Recognition of an edge of a Marinobacter N-acetyltransferase domain by a minibinder

The surface that the binder covers on this N-acetyltransferase domain-containing protein from Marinobacter sp. consists of an exposed strand, the loop that follows it and a neighbouring helix. All structures and changes in binding described here are computed predictions, and none has been confirmed by measurement.

The target sequence is: MEQTVKKYYAFVPAKNGPVTFGLERLADIEDEIRVLHKEHYDETERGYLGTECNPSYDRYRASEEAGQFVVFTARVGENLVGQLCYWVFEDMHTNMKQAREDAFFIRKQFRGQKLAPALLSYAEDALRQLGCAMVGMTSKAPVGAPDLGPFLIKRGYKPIAMYYAKKLERKDVL

The starting binder, of 65 residues, is: KKLDLNEYVMVSEEEYKEVEKKAEELRKKYGLNEISDYDFLYIVAMGLARGFTDEEIVEELKELL

Here is the predicted structure of the unmutated complex.
Amino acid sequence: MEQTVKKYYAFVPAKNGPVTFGLERLADIEDEIRVLHKEHYDETERGYLGTECNPSYDRYRASEEAGQFVVFTARVGENLVGQLCYWVFEDMHTNMKQAREDAFFIRKQFRGQKLAPALLSYAEDALRQLGCAMVGMTSKAPVGAPDLGPFLIKRGYKPIAMYYAKKLERKDVL
Amino acid sequence: KKLDLNEYVMVSEEEYKEVEKKAEELRKKYGLNEISDYDFLYIVAMGLARGFTDEEIVEELKELL
């Protein structure tokens, strides 16, 4: 039985009309999400360690079906202008339900209008309603994204780790 | 009393309908037809969230002119 998360409207200092926040099923909006994933990747992770944007949407949908992945959306009318999505899991160390950010993206023309803080506030409340006791967010400033660190700290997040990545080169030939 | 027009406000679906109704009432009563539909909704939503009276909301709307 699916748990209900209330839809919210954000009135922001912008001239695009109200922004609607909601929890949507990836299975229902995949085509729109693929566009946002491409835009996000092109802006922040293009060429990063030689990777390319190639998400496994089958795995995303399976995780969503299992209750382990959630997608929060920001829309102006029917136009998907942003997303914030999370992996949801039971943490083995604390035995508490937690969420960890997978992606946080607002389309460029909609930035600077308080949408990011509003969507994050909506997501935090929605995750609480879904039973999460903790939420983690990531700043990817080192690879060209805006530094979310000061913004997150101001909102009560604490930096608890540094994430380091290394590409492992293939040595096998099939 | 003054609104900070650099802030946002979030409302539920039920509250959104209240904002629309209040905006319609105030536009009908005071006119203010030079103010865009969105700016009207924004000021009403902010005012209601901050506990402004109808008169205080109208004063904020007039500041946009």

Binder V9 and V11 pair with the target strand through backbone hydrogen bonds to F11 and Y9, respectively. Binder Y8 and M10 reach toward the target helix, while binder Y16, Y38, L41, Y42 and A45 gather around target F11. Each design is made from, and judged against, the best so far, called the parent sequence.

The binder is first changed by E13D, and what follows for predicted binding is impairment. E13, in the first binder helix, rests against target Y9. Aspartate keeps the charge with one methylene less, which may shorten its reach, but the variant has no reliable docking to inspect.

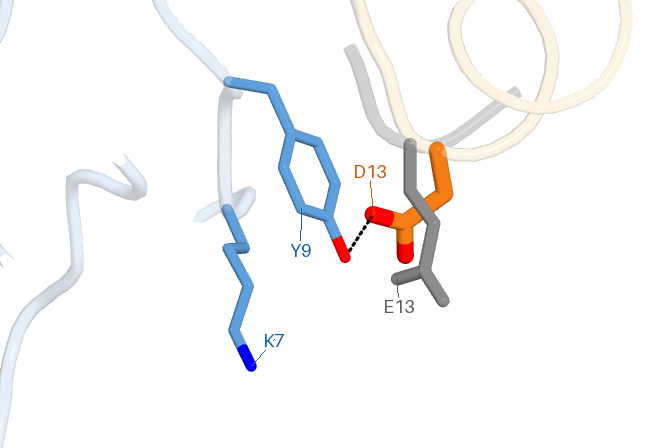
Binder E13D beside target K7 and Y9, with the old side chain gray, the new one orange and target residues blue. Only one of the repeated predictions is pictured each time, with dashes for its possible hydrogen bonds; only those that persist from model to model count as bonds in the text.

Judged against the parent sequence, E24K with Y42F confers diminished predicted binding. E24, in the first helix, has no lasting target contact, whereas Y42, in the second, lies against target F11 and V12. The complex becomes uncertain, and the effects of the charge reversal and the missing hydroxyl cannot be separated.

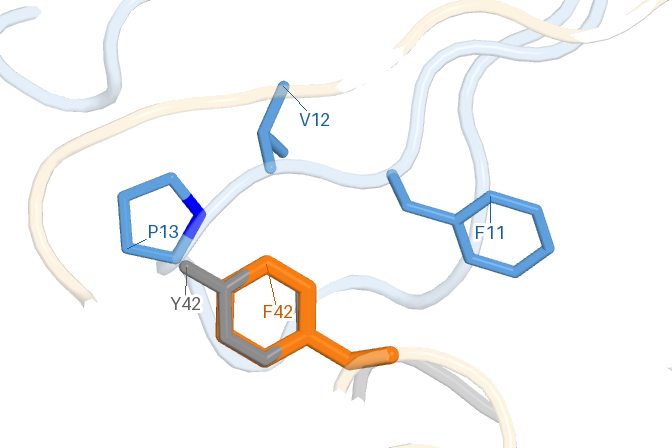
Binder Y42F with target F11, V12 and P13.

The expected effect of S12N on affinity is beneficial. The serine, in the loop after the binder strand, only grazes target K7, Y8 and Y9. Asparagine settles against target Y8, suggesting that its larger amide side chain bridges a gap while remaining suited to solvent. N12 enters the parent sequence.

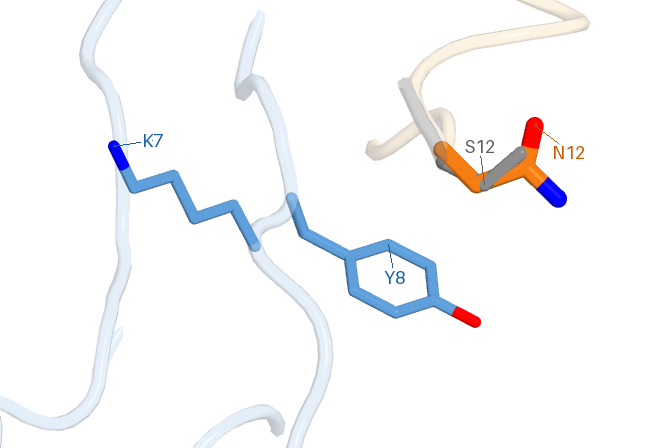
Binder S12N with target K7 and Y8.

The paired substitutions L5I and Y42R bring a predicted enhancement of binding. Binder loop position 5 merely brushes target P13 with either side chain. In this parent, Y42 contacts target F11, V12 and P13, and arginine retains F11 and P13. Its long stem and flat guanidinium can plausibly cover rings much as tyrosine does, though neither substitution can be credited alone. Both are carried forward.

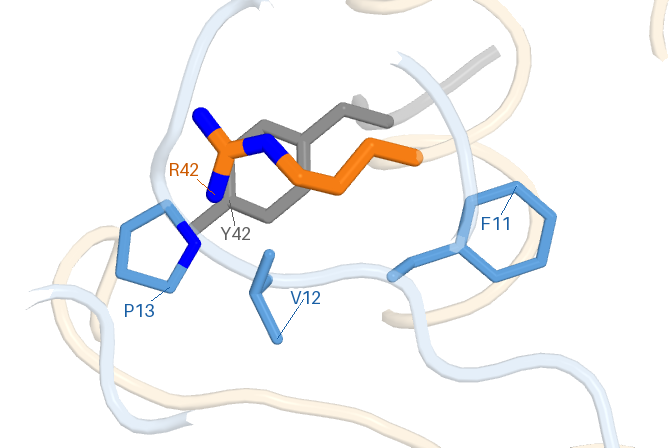
Binder Y42R with target F11, V12 and P13.

Relative to this new parent, V9R confers weaker computed binding. The binder strand keeps its backbone hydrogen bond to target F11, but the side-chain contact with that residue disappears. A compact, branched valine probably suits both the strand and the adjacent ring better than a flexible, charged arginine.

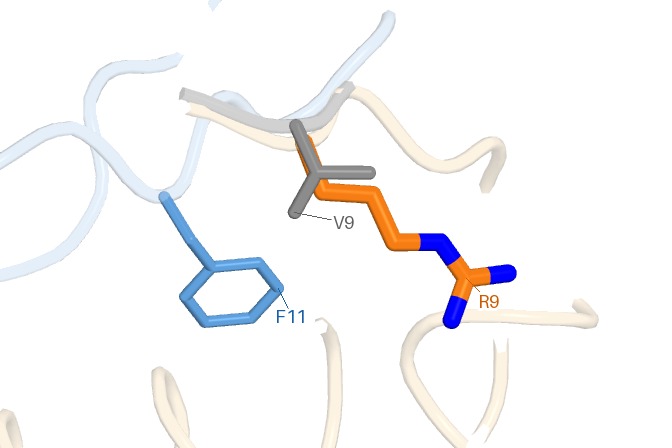
Binder V9R with target F11.

For V11Y, the predicted effect on affinity is strongly detrimental. This binder strand position retains its backbone bond to target Y9, and the tyrosine adds contact with target F11. Binder R42 even gains contact and a backbone hydrogen bond with target V12. These gains do not explain the result, although a bulky ring may be hard to accommodate where the strands pair.

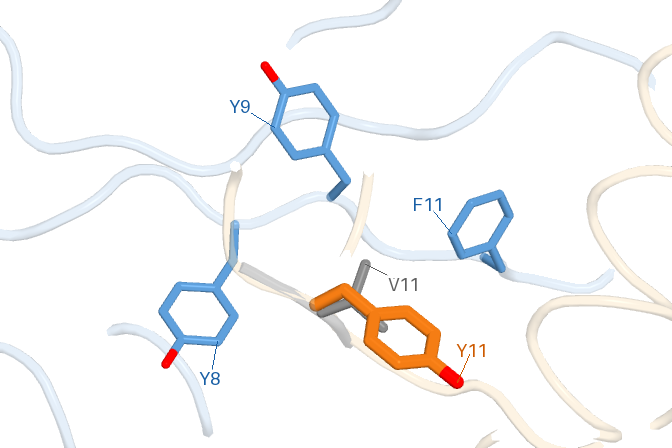
Binder V11Y with target Y8, Y9 and F11.

When the binder is changed by R42K, a large impairment of binding is predicted. Lysine preserves the charge and the contact with target F11 but loses P13, and a new contact between binder Y38 and target K15 does not compensate. The breadth of arginine's end group appears to matter beyond its charge.

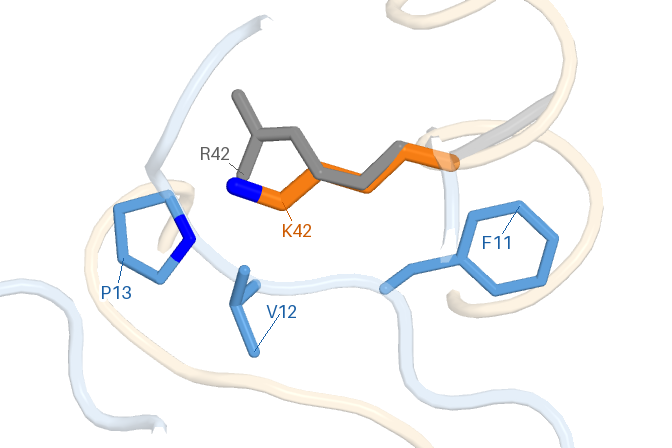
Binder R42K with target F11, V12 and P13.

Compared with the parent sequence, A45D confers greatly diminished predicted binding. The alanine methyl group, on the second binder helix, touches target F11. The variant cannot be placed with confidence, probably because a carboxylate would have to shed water beside a nonpolar ring without a compensating partner.

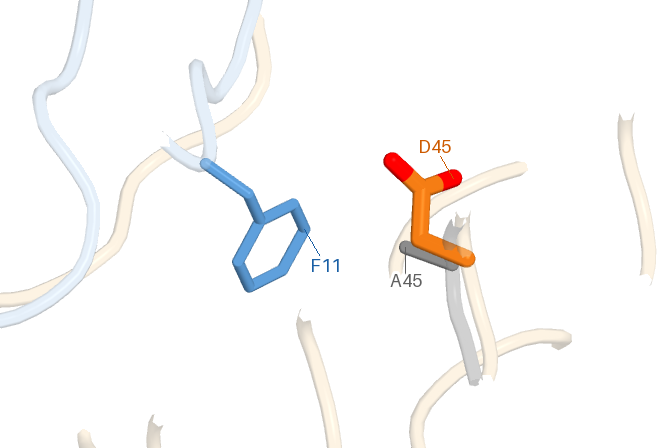
Binder A45D with target F11, the variant being laid onto the earlier design's pose.

The computed effect of N12T on affinity is detrimental. Threonine touches target Y8 just as asparagine does, so the contacts leave the difference unexplained. Since serine also fares less well, the amide or the loop shape that asparagine permits may be what counts.

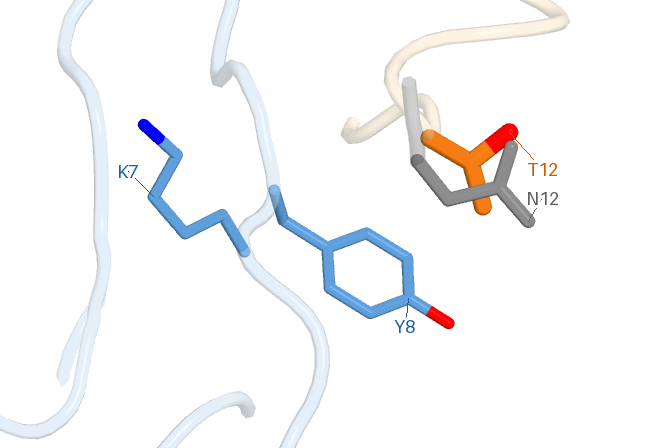
Binder N12T with target K7 and Y8.

The binder is changed by E13D again, now alongside I5, N12 and R42, and the prediction is enhanced binding. Here glutamate only skims target K7 and Y9, whereas aspartate forms a hydrogen bond to Y9. Binder Y38 also gains contact with target K15 and N16. The same substitution was unfavorable in the starting binder, so its value seems to depend on context, perhaps on how the adjacent N12 positions it. D13 joins the parent sequence.

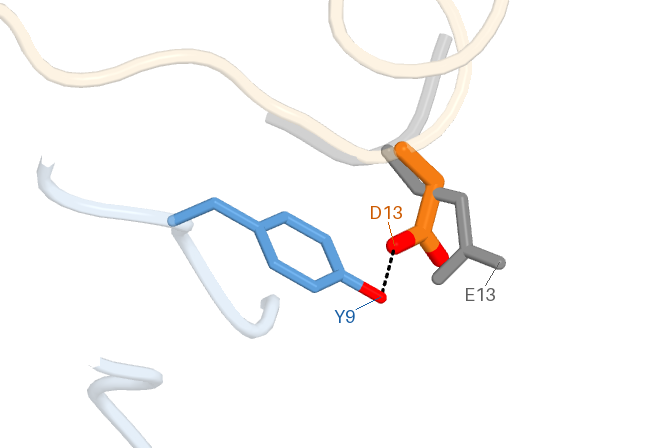
Binder E13D with target Y9.

Judged against the parent containing D13, R42K confers much weaker predicted binding. Contact with target P13 is lost again. Binder V11 also parts from target F11, and binder Y38 from target A14 and N16. A new salt bridge between binder D39 and target K15 apparently cannot offset this looser packing.

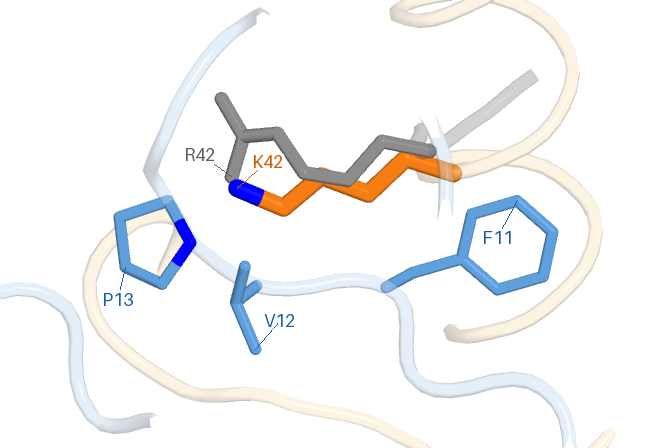
Binder R42K with target F11, V12 and P13.

The expected effect of L48R on affinity is detrimental. Neither side chain at this position in the second binder helix makes a persistent target contact, yet binder Y38 loses its contact with target N16. The effect is presumably indirect, perhaps through the binder's own packing.

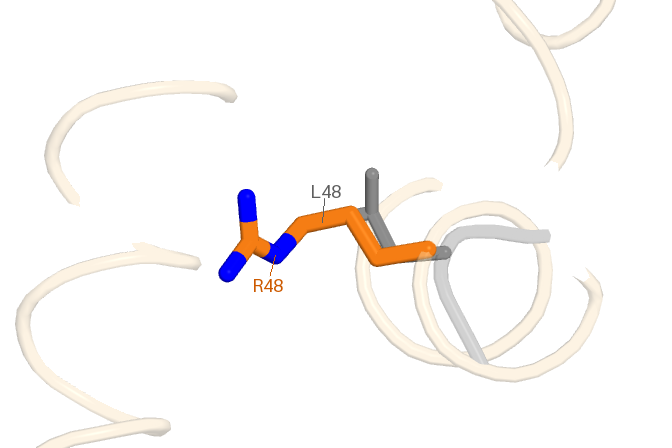
Binder L48R, with no target residue close enough to be drawn.

What follows from M10V is a large predicted impairment of binding. Methionine extends from the binder strand to target A10, F21 and Y122, a hydrophobic patch spanning sheet and helix. With valine, no dependable arrangement of the complex emerges. Although it favors strands, valine is probably too short to fill this space.

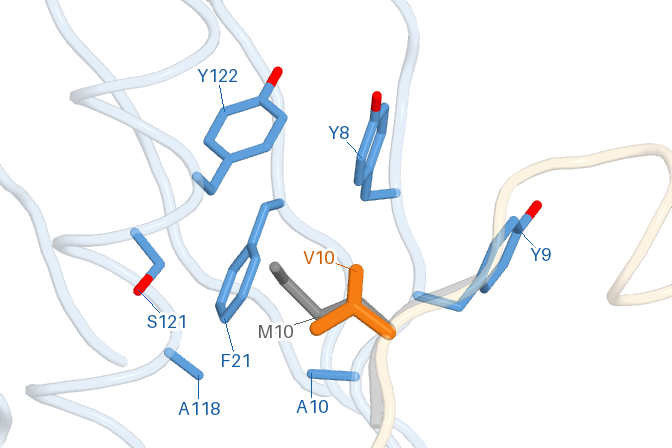
Binder M10V with target residues including A10, F21, A118 and Y122.

Against the current parent sequence, V9R confers sharply diminished computed binding. As before, the backbone bond to target F11 survives while the side-chain contact goes, and binder Y38 now loses target N16 as well. Strand pairing alone appears insufficient at this position.

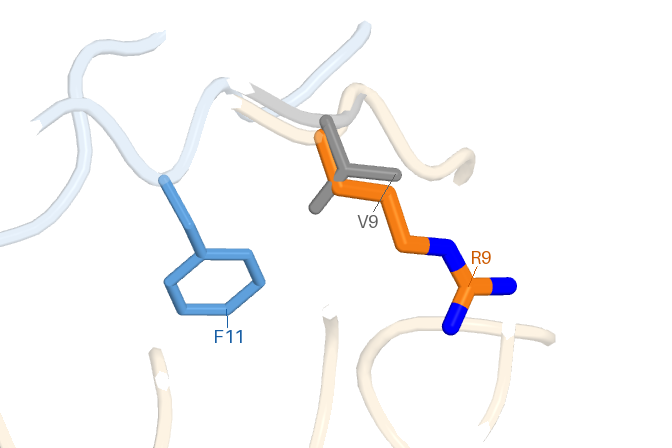
Binder V9R with target F11.

The predicted effect of Y8T on affinity is strongly detrimental. This tyrosine, in the loop before the binder strand, lies against target V12, K114 and A118 and forms a hydrogen bond to S121. The variant's placement is uncertain. Threonine offers a hydroxyl too, but it likely lacks both the reach to S121 and the surface of the ring.

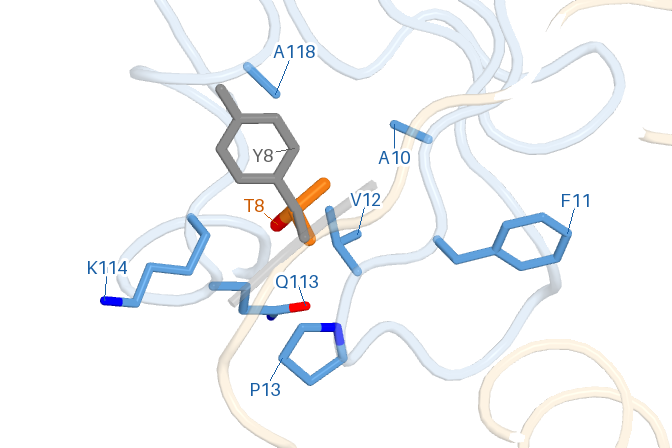
Binder Y8T with target residues including V12, K114 and A118.

The binder is changed by Y8T and R42K together, and binding is predicted to be greatly impaired. The substitutions remove the ring that reaches the target helix and the guanidinium of the residue spanning target F11 and P13. No trustworthy complex results, consistent with the large penalty that each incurs alone.

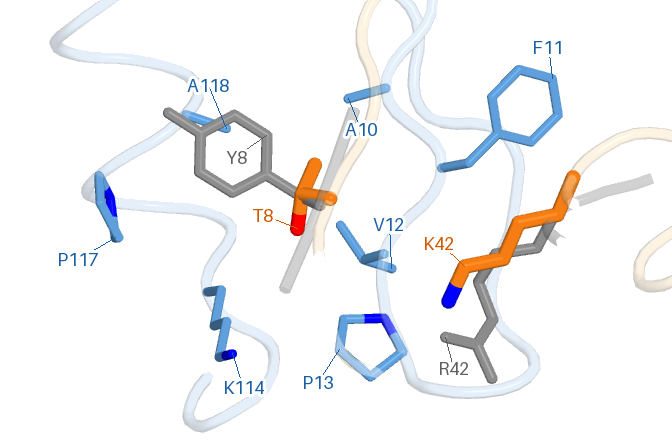
Binder Y8T and R42K with target residues including F11, V12, P13, K114 and A118.

The best design overall carries L5I, S12N, E13D and Y42R. Its predicted binding is far better than that of the starting binder, and its interface is modelled with confidence.

Its sequence is: KKLDINEYVMVNDEEYKEVEKKAEELRKKYGLNEISDYDFLRIVAMGLARGFTDEEIVEELKELL

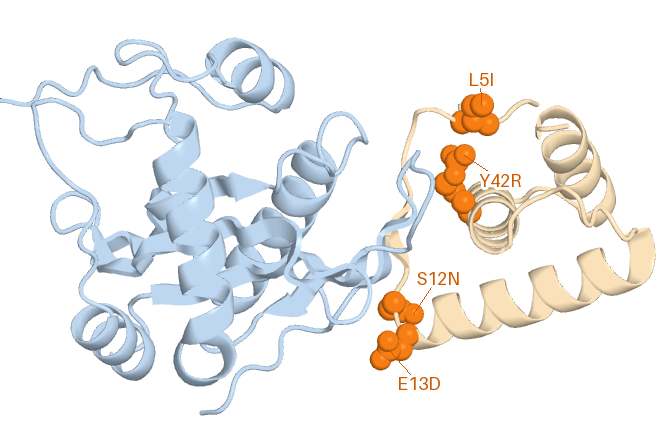
The whole final complex, with the target pale blue, the binder pale orange and the side chains that differ from the start as orange spheres.

The predictions favor a binder that pairs with the target strand at Y9 and F11 and surrounds the F11 ring with closely fitting side chains. This calls for compact valines at binder positions 9 and 11, a small nonpolar residue at 45, and arginine at 42 reaching to target P13. Toward the target helix, they favor a long hydrophobic methionine at binder position 10 and tyrosine at 8, whose hydrogen bond reaches target S121. At the polar rim, they favor binder N12 against target Y8 and, in that setting, binder D13 bonded to target Y9.

Other modelled contacts are untested by substitution. Binder Y16, Y38 and L41 help enclose target F11, Y38 also follows the target loop from A14 to P18, and binder E7 forms a salt bridge with target K114.

The predictions disfavor short side chains at binder positions 8 and 10, arginine at 9 or 48, a bulky ring at 11, threonine at 12, lysine at 42 and a carboxylate at 45. On this surface, shape and reach appear to count for more than conserved charge or added contacts.